# Substitutions in a minibinder against nucleoside 2-deoxyribosyltransferase

The target was nucleoside 2-deoxyribosyltransferase from Caballeronia sordidicola.

Target sequence: MEQCGASPSEAARIIDRAIFALDTYQLLRCCDVVVANLNGRVPDEGTIVEATLAWHSGKPLVLYKTDVRSMLGGSDNPMVTGLGDFESINDLSALPAAVERVVAIHSSEKLSETMEFGASIAALRDKNDSVCAVAAVLYQNKHPKK

Starting binder sequence: MARKPRVQFYSDSSNRRAAFLGLLRDRPLTEDERLYLEAKPILESLPGGPFRVEPTPATARLQ

In silico complex, binder last:
Amino acid sequence: MEQCGASPSEAARIIDRAIFALDTYQLLRCCDVVVANLNGRVPDEGTIVEATLAWHSGKPLVLYKTDVRSMLGGSDNPMVTGLGDFESINDLSALPAAVERVVAIHSSEKLSETMEFGASIAALRDKNDSVCAVAAVLYQNKHPKK
Amino acid sequence: MARKPRVQFYSDSSNRRAAFLGLLRDRPLTEDERLYLEAKPILESLPGGPFRVEPTPATARLQ
């Protein structure tokens, strides 16, 4: 590893690059479903990164969280809960059904669907507040003009 | 016939460097390892469960 006399800080950086590369390779190329445990007072930042990479790559993803405080609304972050399509399991006994569900969904379409919804909201926000823009998009989806 | 879908578990990234360097010998199980061990029988239980639990670099000492 330190074949060229790399300093301790240079060797540490090389190791950190290798960890990042190996872990992301395993995540993105060596599995079909990712399960991310979000338990804790603050979800683990590396786990959030891994869940985000899975979502962006269209990899089926299950979120696991037993903390009931998230059900009170004040502790849920939509940037995180959105990664699991606003669903999670709270008991590992639900894991087989949850994995079957996310495999059956075409997770590769989630990015494009999210972009379409976001673009529709953005197009209406310049003339409406955010809530009105969301309401208008939802009305259009129920009453397509064709 | 068809291969079982491979499932990976991610829980706590604080031990990834130690796992990579082989420094977890004789240390208690990490949260990545606990989740892996708890979930594996649930997903791979009978009859012929449709899923296979895939280890990650974080669980390498467990094979």

All structures and binding effects reported here were computed, not measured.

Trial 1. The substitution p.Phe20Leu replaced a ring in the binder's first helix that lay against target Ile15, Ala18, Ile19 and Leu22. With it, the modelled complex seemed much more loosely bound. Leucine reached only target Ile19, which suggested that it was too small to cover this hydrophobic patch.

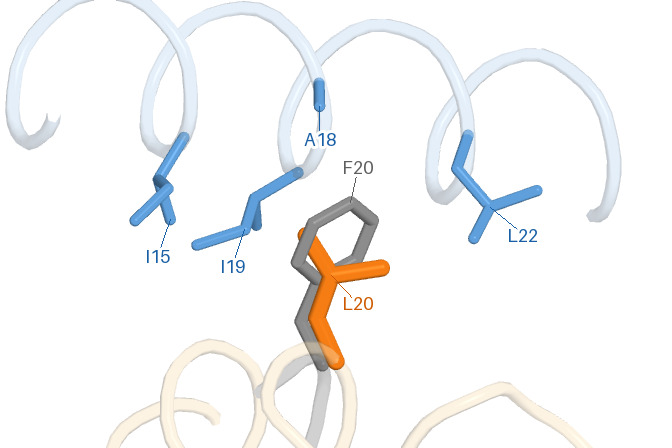
View of p.Phe20Leu (old side chain gray, new orange) with target Ile15, Ala18, Ile19 and Leu22 (blue). The close-ups each come from a single predicted structure, whose polar contacts are dashed; the text goes by what most predictions agree on, which may be fewer bonds.

Trial 2. In the binder's first strand, p.Gln8Arg replaced a glutamine that touched target Cys31 and hydrogen-bonded to the backbone of target Gln26. Predicted binding went down. Arginine kept the strand pairing but bonded to the backbone of target Cys30 instead, apparently a poor exchange.

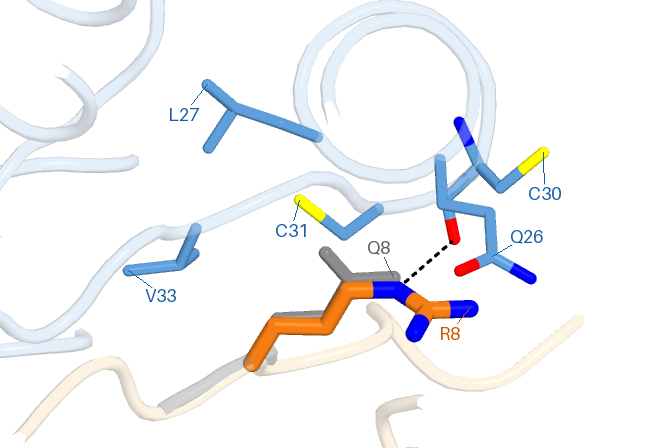
View of p.Gln8Arg with target Gln26, Cys30 and Cys31.

Trial 3. Near the binder's N-terminus, p.Ala2Pro altered a loop residue with no lasting target contact. It had a neutral predicted influence on binding and was not kept. Proline formed no stable contact either, which probably explained the tolerance.

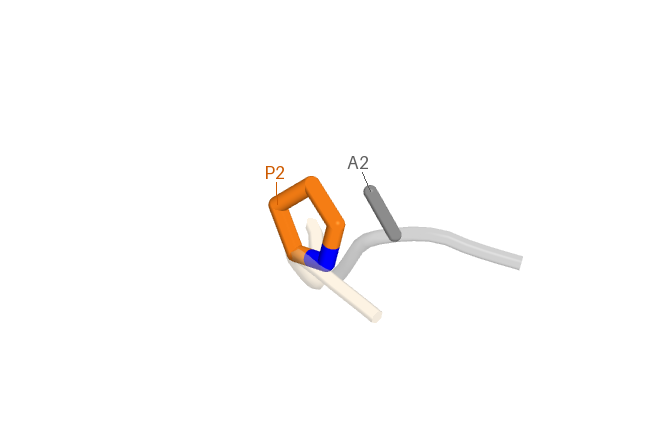
View of p.Ala2Pro, with no target residue near enough to draw.

Trial 4. The substitution p.Lys4Tyr changed a binder loop residue that grazed target Asp32. The variant showed poorer predicted binding. Tyrosine made the same marginal contact, leaving the result unexplained, although a loose attraction between opposite charges may have been lost.

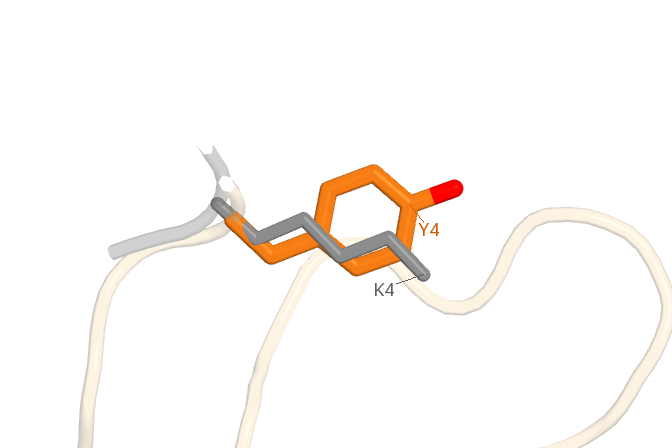
View of p.Lys4Tyr, with no target residue near enough to draw.

Trial 5. In the binder's second strand, p.Phe51Lys replaced a ring resting on target Val99 and Glu100. The binder's predicted hold became far looser. The variant could not be placed reliably, possibly because a charged side chain suited this largely nonpolar contact poorly.

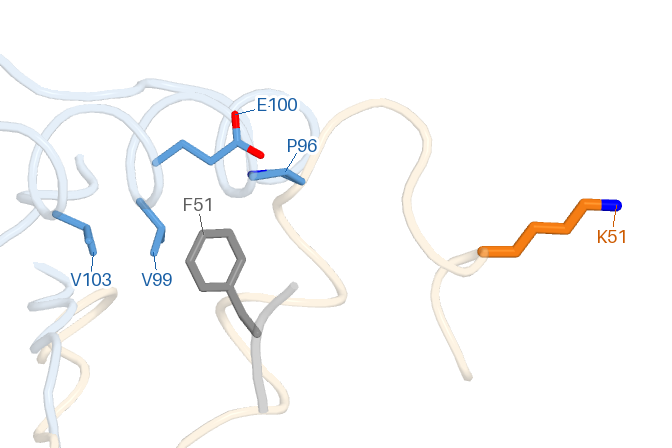
View of p.Phe51Lys, overlaid on the earlier pose, with target Pro96, Val99, Glu100 and Val103.

Trial 6. In the binder's first strand, p.Pro5Ile replaced a proline that only brushed target Asp32. Relative to the best design so far, predicted binding improved greatly, and the substitution was carried forward. Isoleucine packed against target Val103, while binder Arg6 lost its contacts with target Cys30. The gain probably reflected the new hydrophobic contact and the preference of β-branched residues for strands.

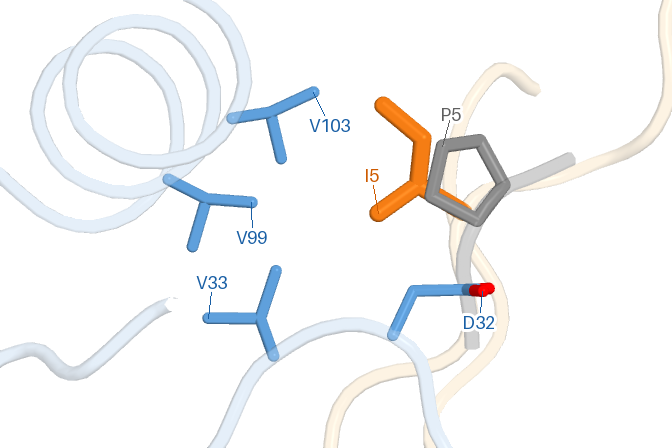
View of p.Pro5Ile with target Asp32, Val33, Val99 and Val103.

Trial 7. The substitution p.Gln8Phe removed the binder amide that bonded to the backbone of target Gln26. With it, the modelled complex seemed more loosely bound. The ring touched target Gln26, Leu27, Cys30 and Cys31 but, like arginine, gave up that hydrogen bond. The extra packing apparently did not compensate.

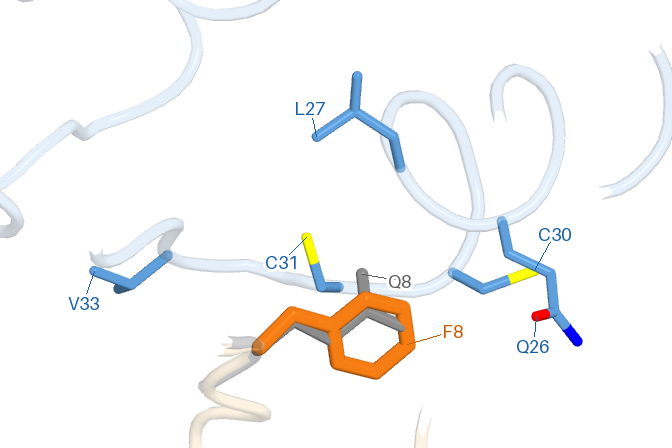
View of p.Gln8Phe with target Gln26, Leu27, Cys30 and Cys31.

Trial 8. In the same binder strand, p.Phe9Tyr added a hydroxyl to a ring seated against target Val35 and Leu95. Predicted binding went down sharply. No dependable pose emerged, perhaps because this hydrophobic site offered the hydroxyl neither room nor a well-placed partner.

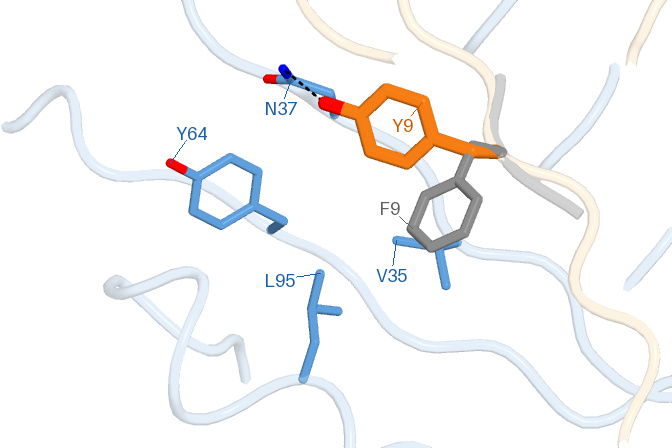
View of p.Phe9Tyr with target Val35, Asn37, Tyr64 and Leu95.

Trial 9. In the binder's second helix, p.Ala39Leu enlarged a residue that scarcely reached target Leu95. It was predicted to disfavor binding strongly. Leucine contacted target Leu92 and Leu95, but binder Val7, Gln8 and Ser13 lost contacts with target Val99, Gln26 and Gly46, respectively. The added bulk may have shifted the binder out of position.

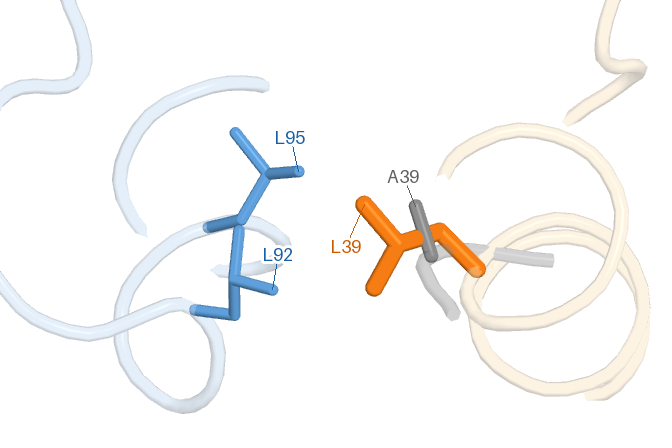
View of p.Ala39Leu with target Leu92 and Leu95.

Trial 10. The substitution p.Phe20Lys put a positive charge in place of the binder ring covering the patch around target Ile19. The variant showed poorer predicted binding. Lysine left the patch for a salt bridge with target Asp23, which probably repaid only part of the lost packing.

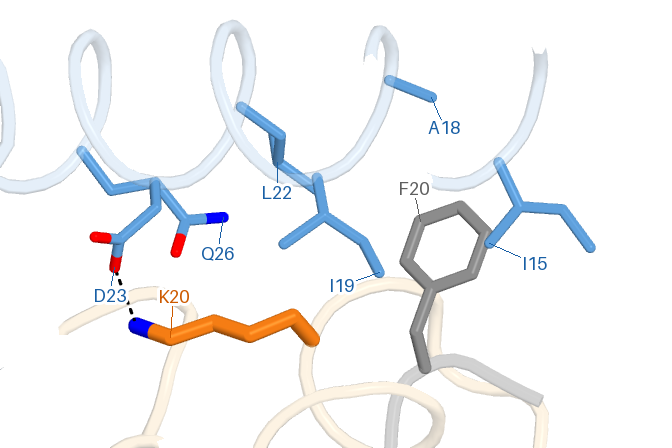
View of p.Phe20Lys with target Ile15, Ile19, Leu22 and Asp23.

Trial 11. In the binder's C-terminal loop, p.Pro57Ile replaced a proline lying against target Leu22, Asp23 and Gln26. The predicted hold became tighter, and the substitution was retained. Isoleucine packed against target Ile19, Leu22 and Asp23, and its backbone hydrogen-bonded to target Gln26. Wider hydrophobic coverage probably helped, as may the backbone NH that proline lacks.

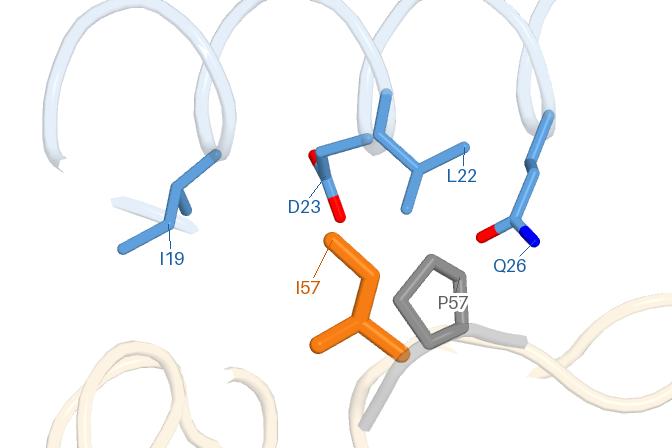
View of p.Pro57Ile with target Ile19, Leu22, Asp23 and Gln26.

Trial 12. The substitution p.Ala39Tyr placed a ring where the binder's alanine had skimmed target Leu95. Relative to the best design so far, predicted binding deteriorated. Tyrosine met target Tyr64 and Leu92, while binder Leu35 lost target Asn37 and Tyr64. Crowding again seemed likely, although size alone could not explain why leucine had cost more at position 39.

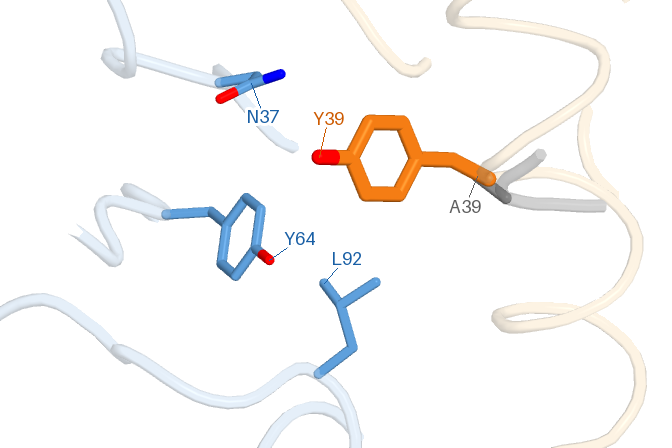
View of p.Ala39Tyr, the earlier binder overlaid on the new pose, with target Asn37, Tyr64 and Leu92.

Trial 13. In the binder's second helix, p.Leu35Arg replaced a leucine nestled against target Asn37, Tyr64 and Leu92. With it, the modelled complex seemed far more loosely bound. The variant's placement was uncertain, and its long, charged side chain presumably fitted this mostly hydrophobic site badly.

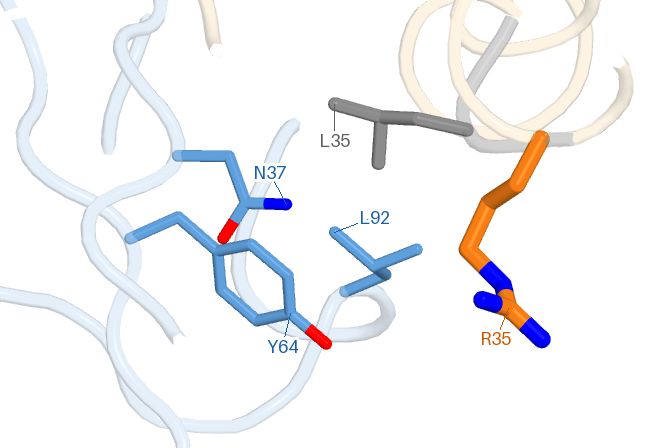
View of p.Leu35Arg, overlaid on the earlier pose, with target Asn37, Tyr64 and Leu92.

Trial 14. In the binder's first strand, p.Tyr10Leu removed a ring that touched target Leu27, Val34 and Glu50. Predicted binding fell steeply. Leucine kept those partners and added target Ala36 and Ala51, but binder Val7, Gln8 and Ile57 each lost a contact. The site appeared to prefer a flat ring with a polar group.

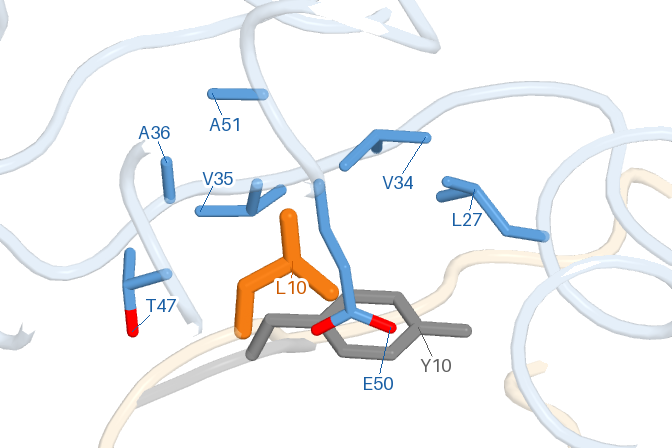
View of p.Tyr10Leu with target Leu27, Val34, Ala36, Glu50 and Ala51.

Trial 15. In the binder's second helix, p.Glu38Arg reversed the charge of a residue leaning on target Leu92. Its predicted influence on binding was neutral, and it was not adopted. Arginine made the same contact, suggesting that the carbon stem of either side chain sufficed.

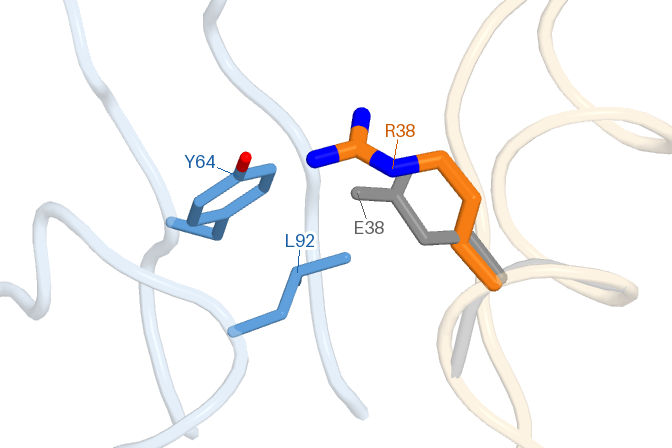
View of p.Glu38Arg with target Tyr64 and Leu92.

Trial 16. Further along that helix, p.Leu43Gln replaced a leucine in contact with target Leu95 and Pro96. The variant showed much poorer predicted binding. It had no well-defined pose, plausibly because burying a polar amide against nonpolar residues was costly.

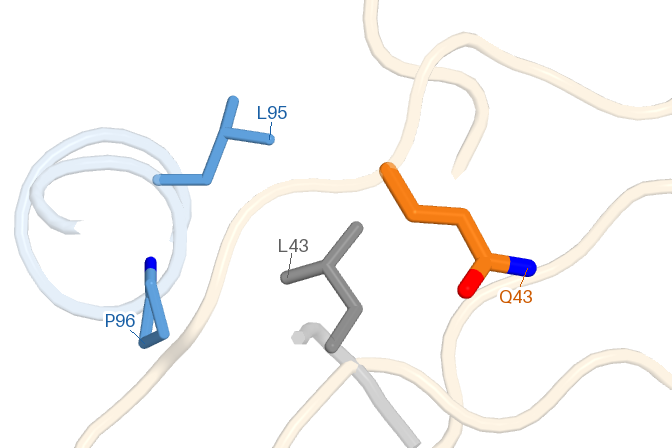
View of p.Leu43Gln, overlaid on the earlier pose, with target Leu95 and Pro96.

Trial 17. The substitution p.Tyr10His introduced a smaller ring where the binder's tyrosine met target Leu27, Val34 and Glu50. The predicted hold became looser. Histidine preserved these contacts and added a hydrogen bond to target Glu50, so the contacts alone did not explain the decline. Its polar ring may have mimicked tyrosine better than leucine did while still burying less surface than the original.

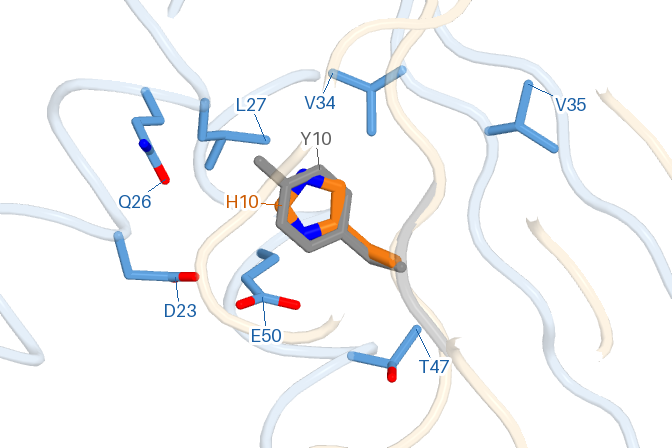
View of p.Tyr10His with target Leu27, Val34 and Glu50.

Trial 18. The substitution p.Phe20Glu exchanged the binder ring on target Ile15, Ile19 and Leu22 for an acidic side chain. Relative to the best design so far, predicted binding deteriorated greatly. Glutamate lost that packing and sat near target Asp23. Repulsion between the two acids probably made the penalty larger than with lysine.

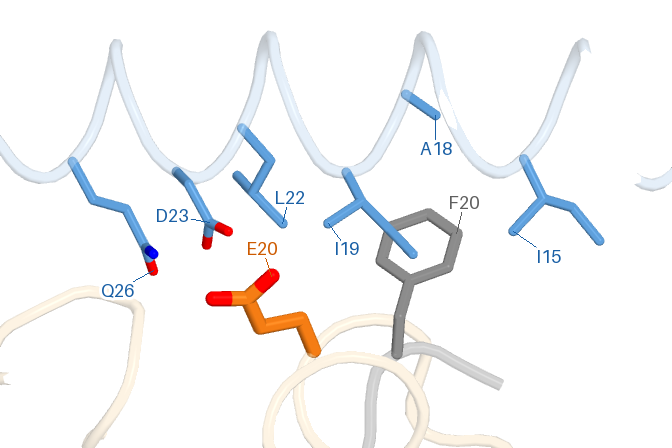
View of p.Phe20Glu with target Ile15, Ile19, Leu22 and Asp23.

The best design overall combined p.Pro5Ile and p.Pro57Ile. It had a confidently modelled interface and was predicted to bind far better than the starting design.

Final binder sequence: MARKIRVQFYSDSSNRRAAFLGLLRDRPLTEDERLYLEAKPILESLPGGPFRVEPTIATARLQ

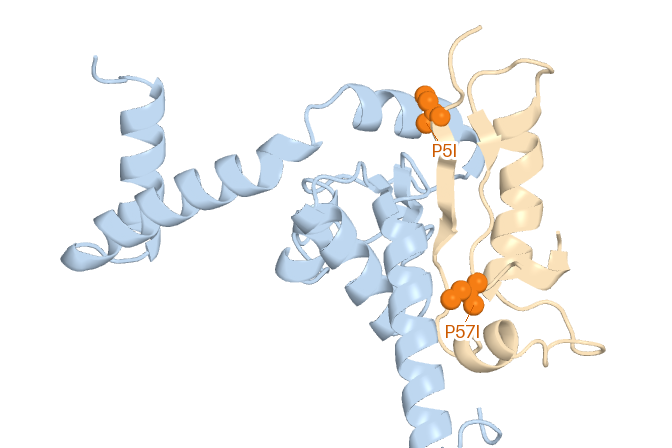
The final complex, with the target pale blue, the binder pale orange and the side chains introduced by p.Pro5Ile and p.Pro57Ile as orange spheres.

The predictions favored a binder strand whose backbone, at positions 6, 8 and 10, paired with target Asp32, Val33, Val35 and Asn37. Along this strand they preferred isoleucine at 5 against target Val103, a hydrogen-bonding glutamine at 8, phenylalanine at 9 and tyrosine at 10.

Hydrophobic side chains were favored on two further surfaces. Binder Phe20 and Ile57 covered the target helix around Ile19 and Leu22, while binder Leu35, Leu43 and Phe51 covered target Tyr64 and the stretch from Leu92 to Glu100, with a small alanine preferred at binder position 39. Binder Arg6, Arg16 and Arg17 formed salt bridges with acidic target residues, but their contribution went untested.

The predictions argued against adding charged or polar groups at the hydrophobic anchors, shrinking the aromatic rings, or enlarging binder Ala39, even where doing so created new contacts.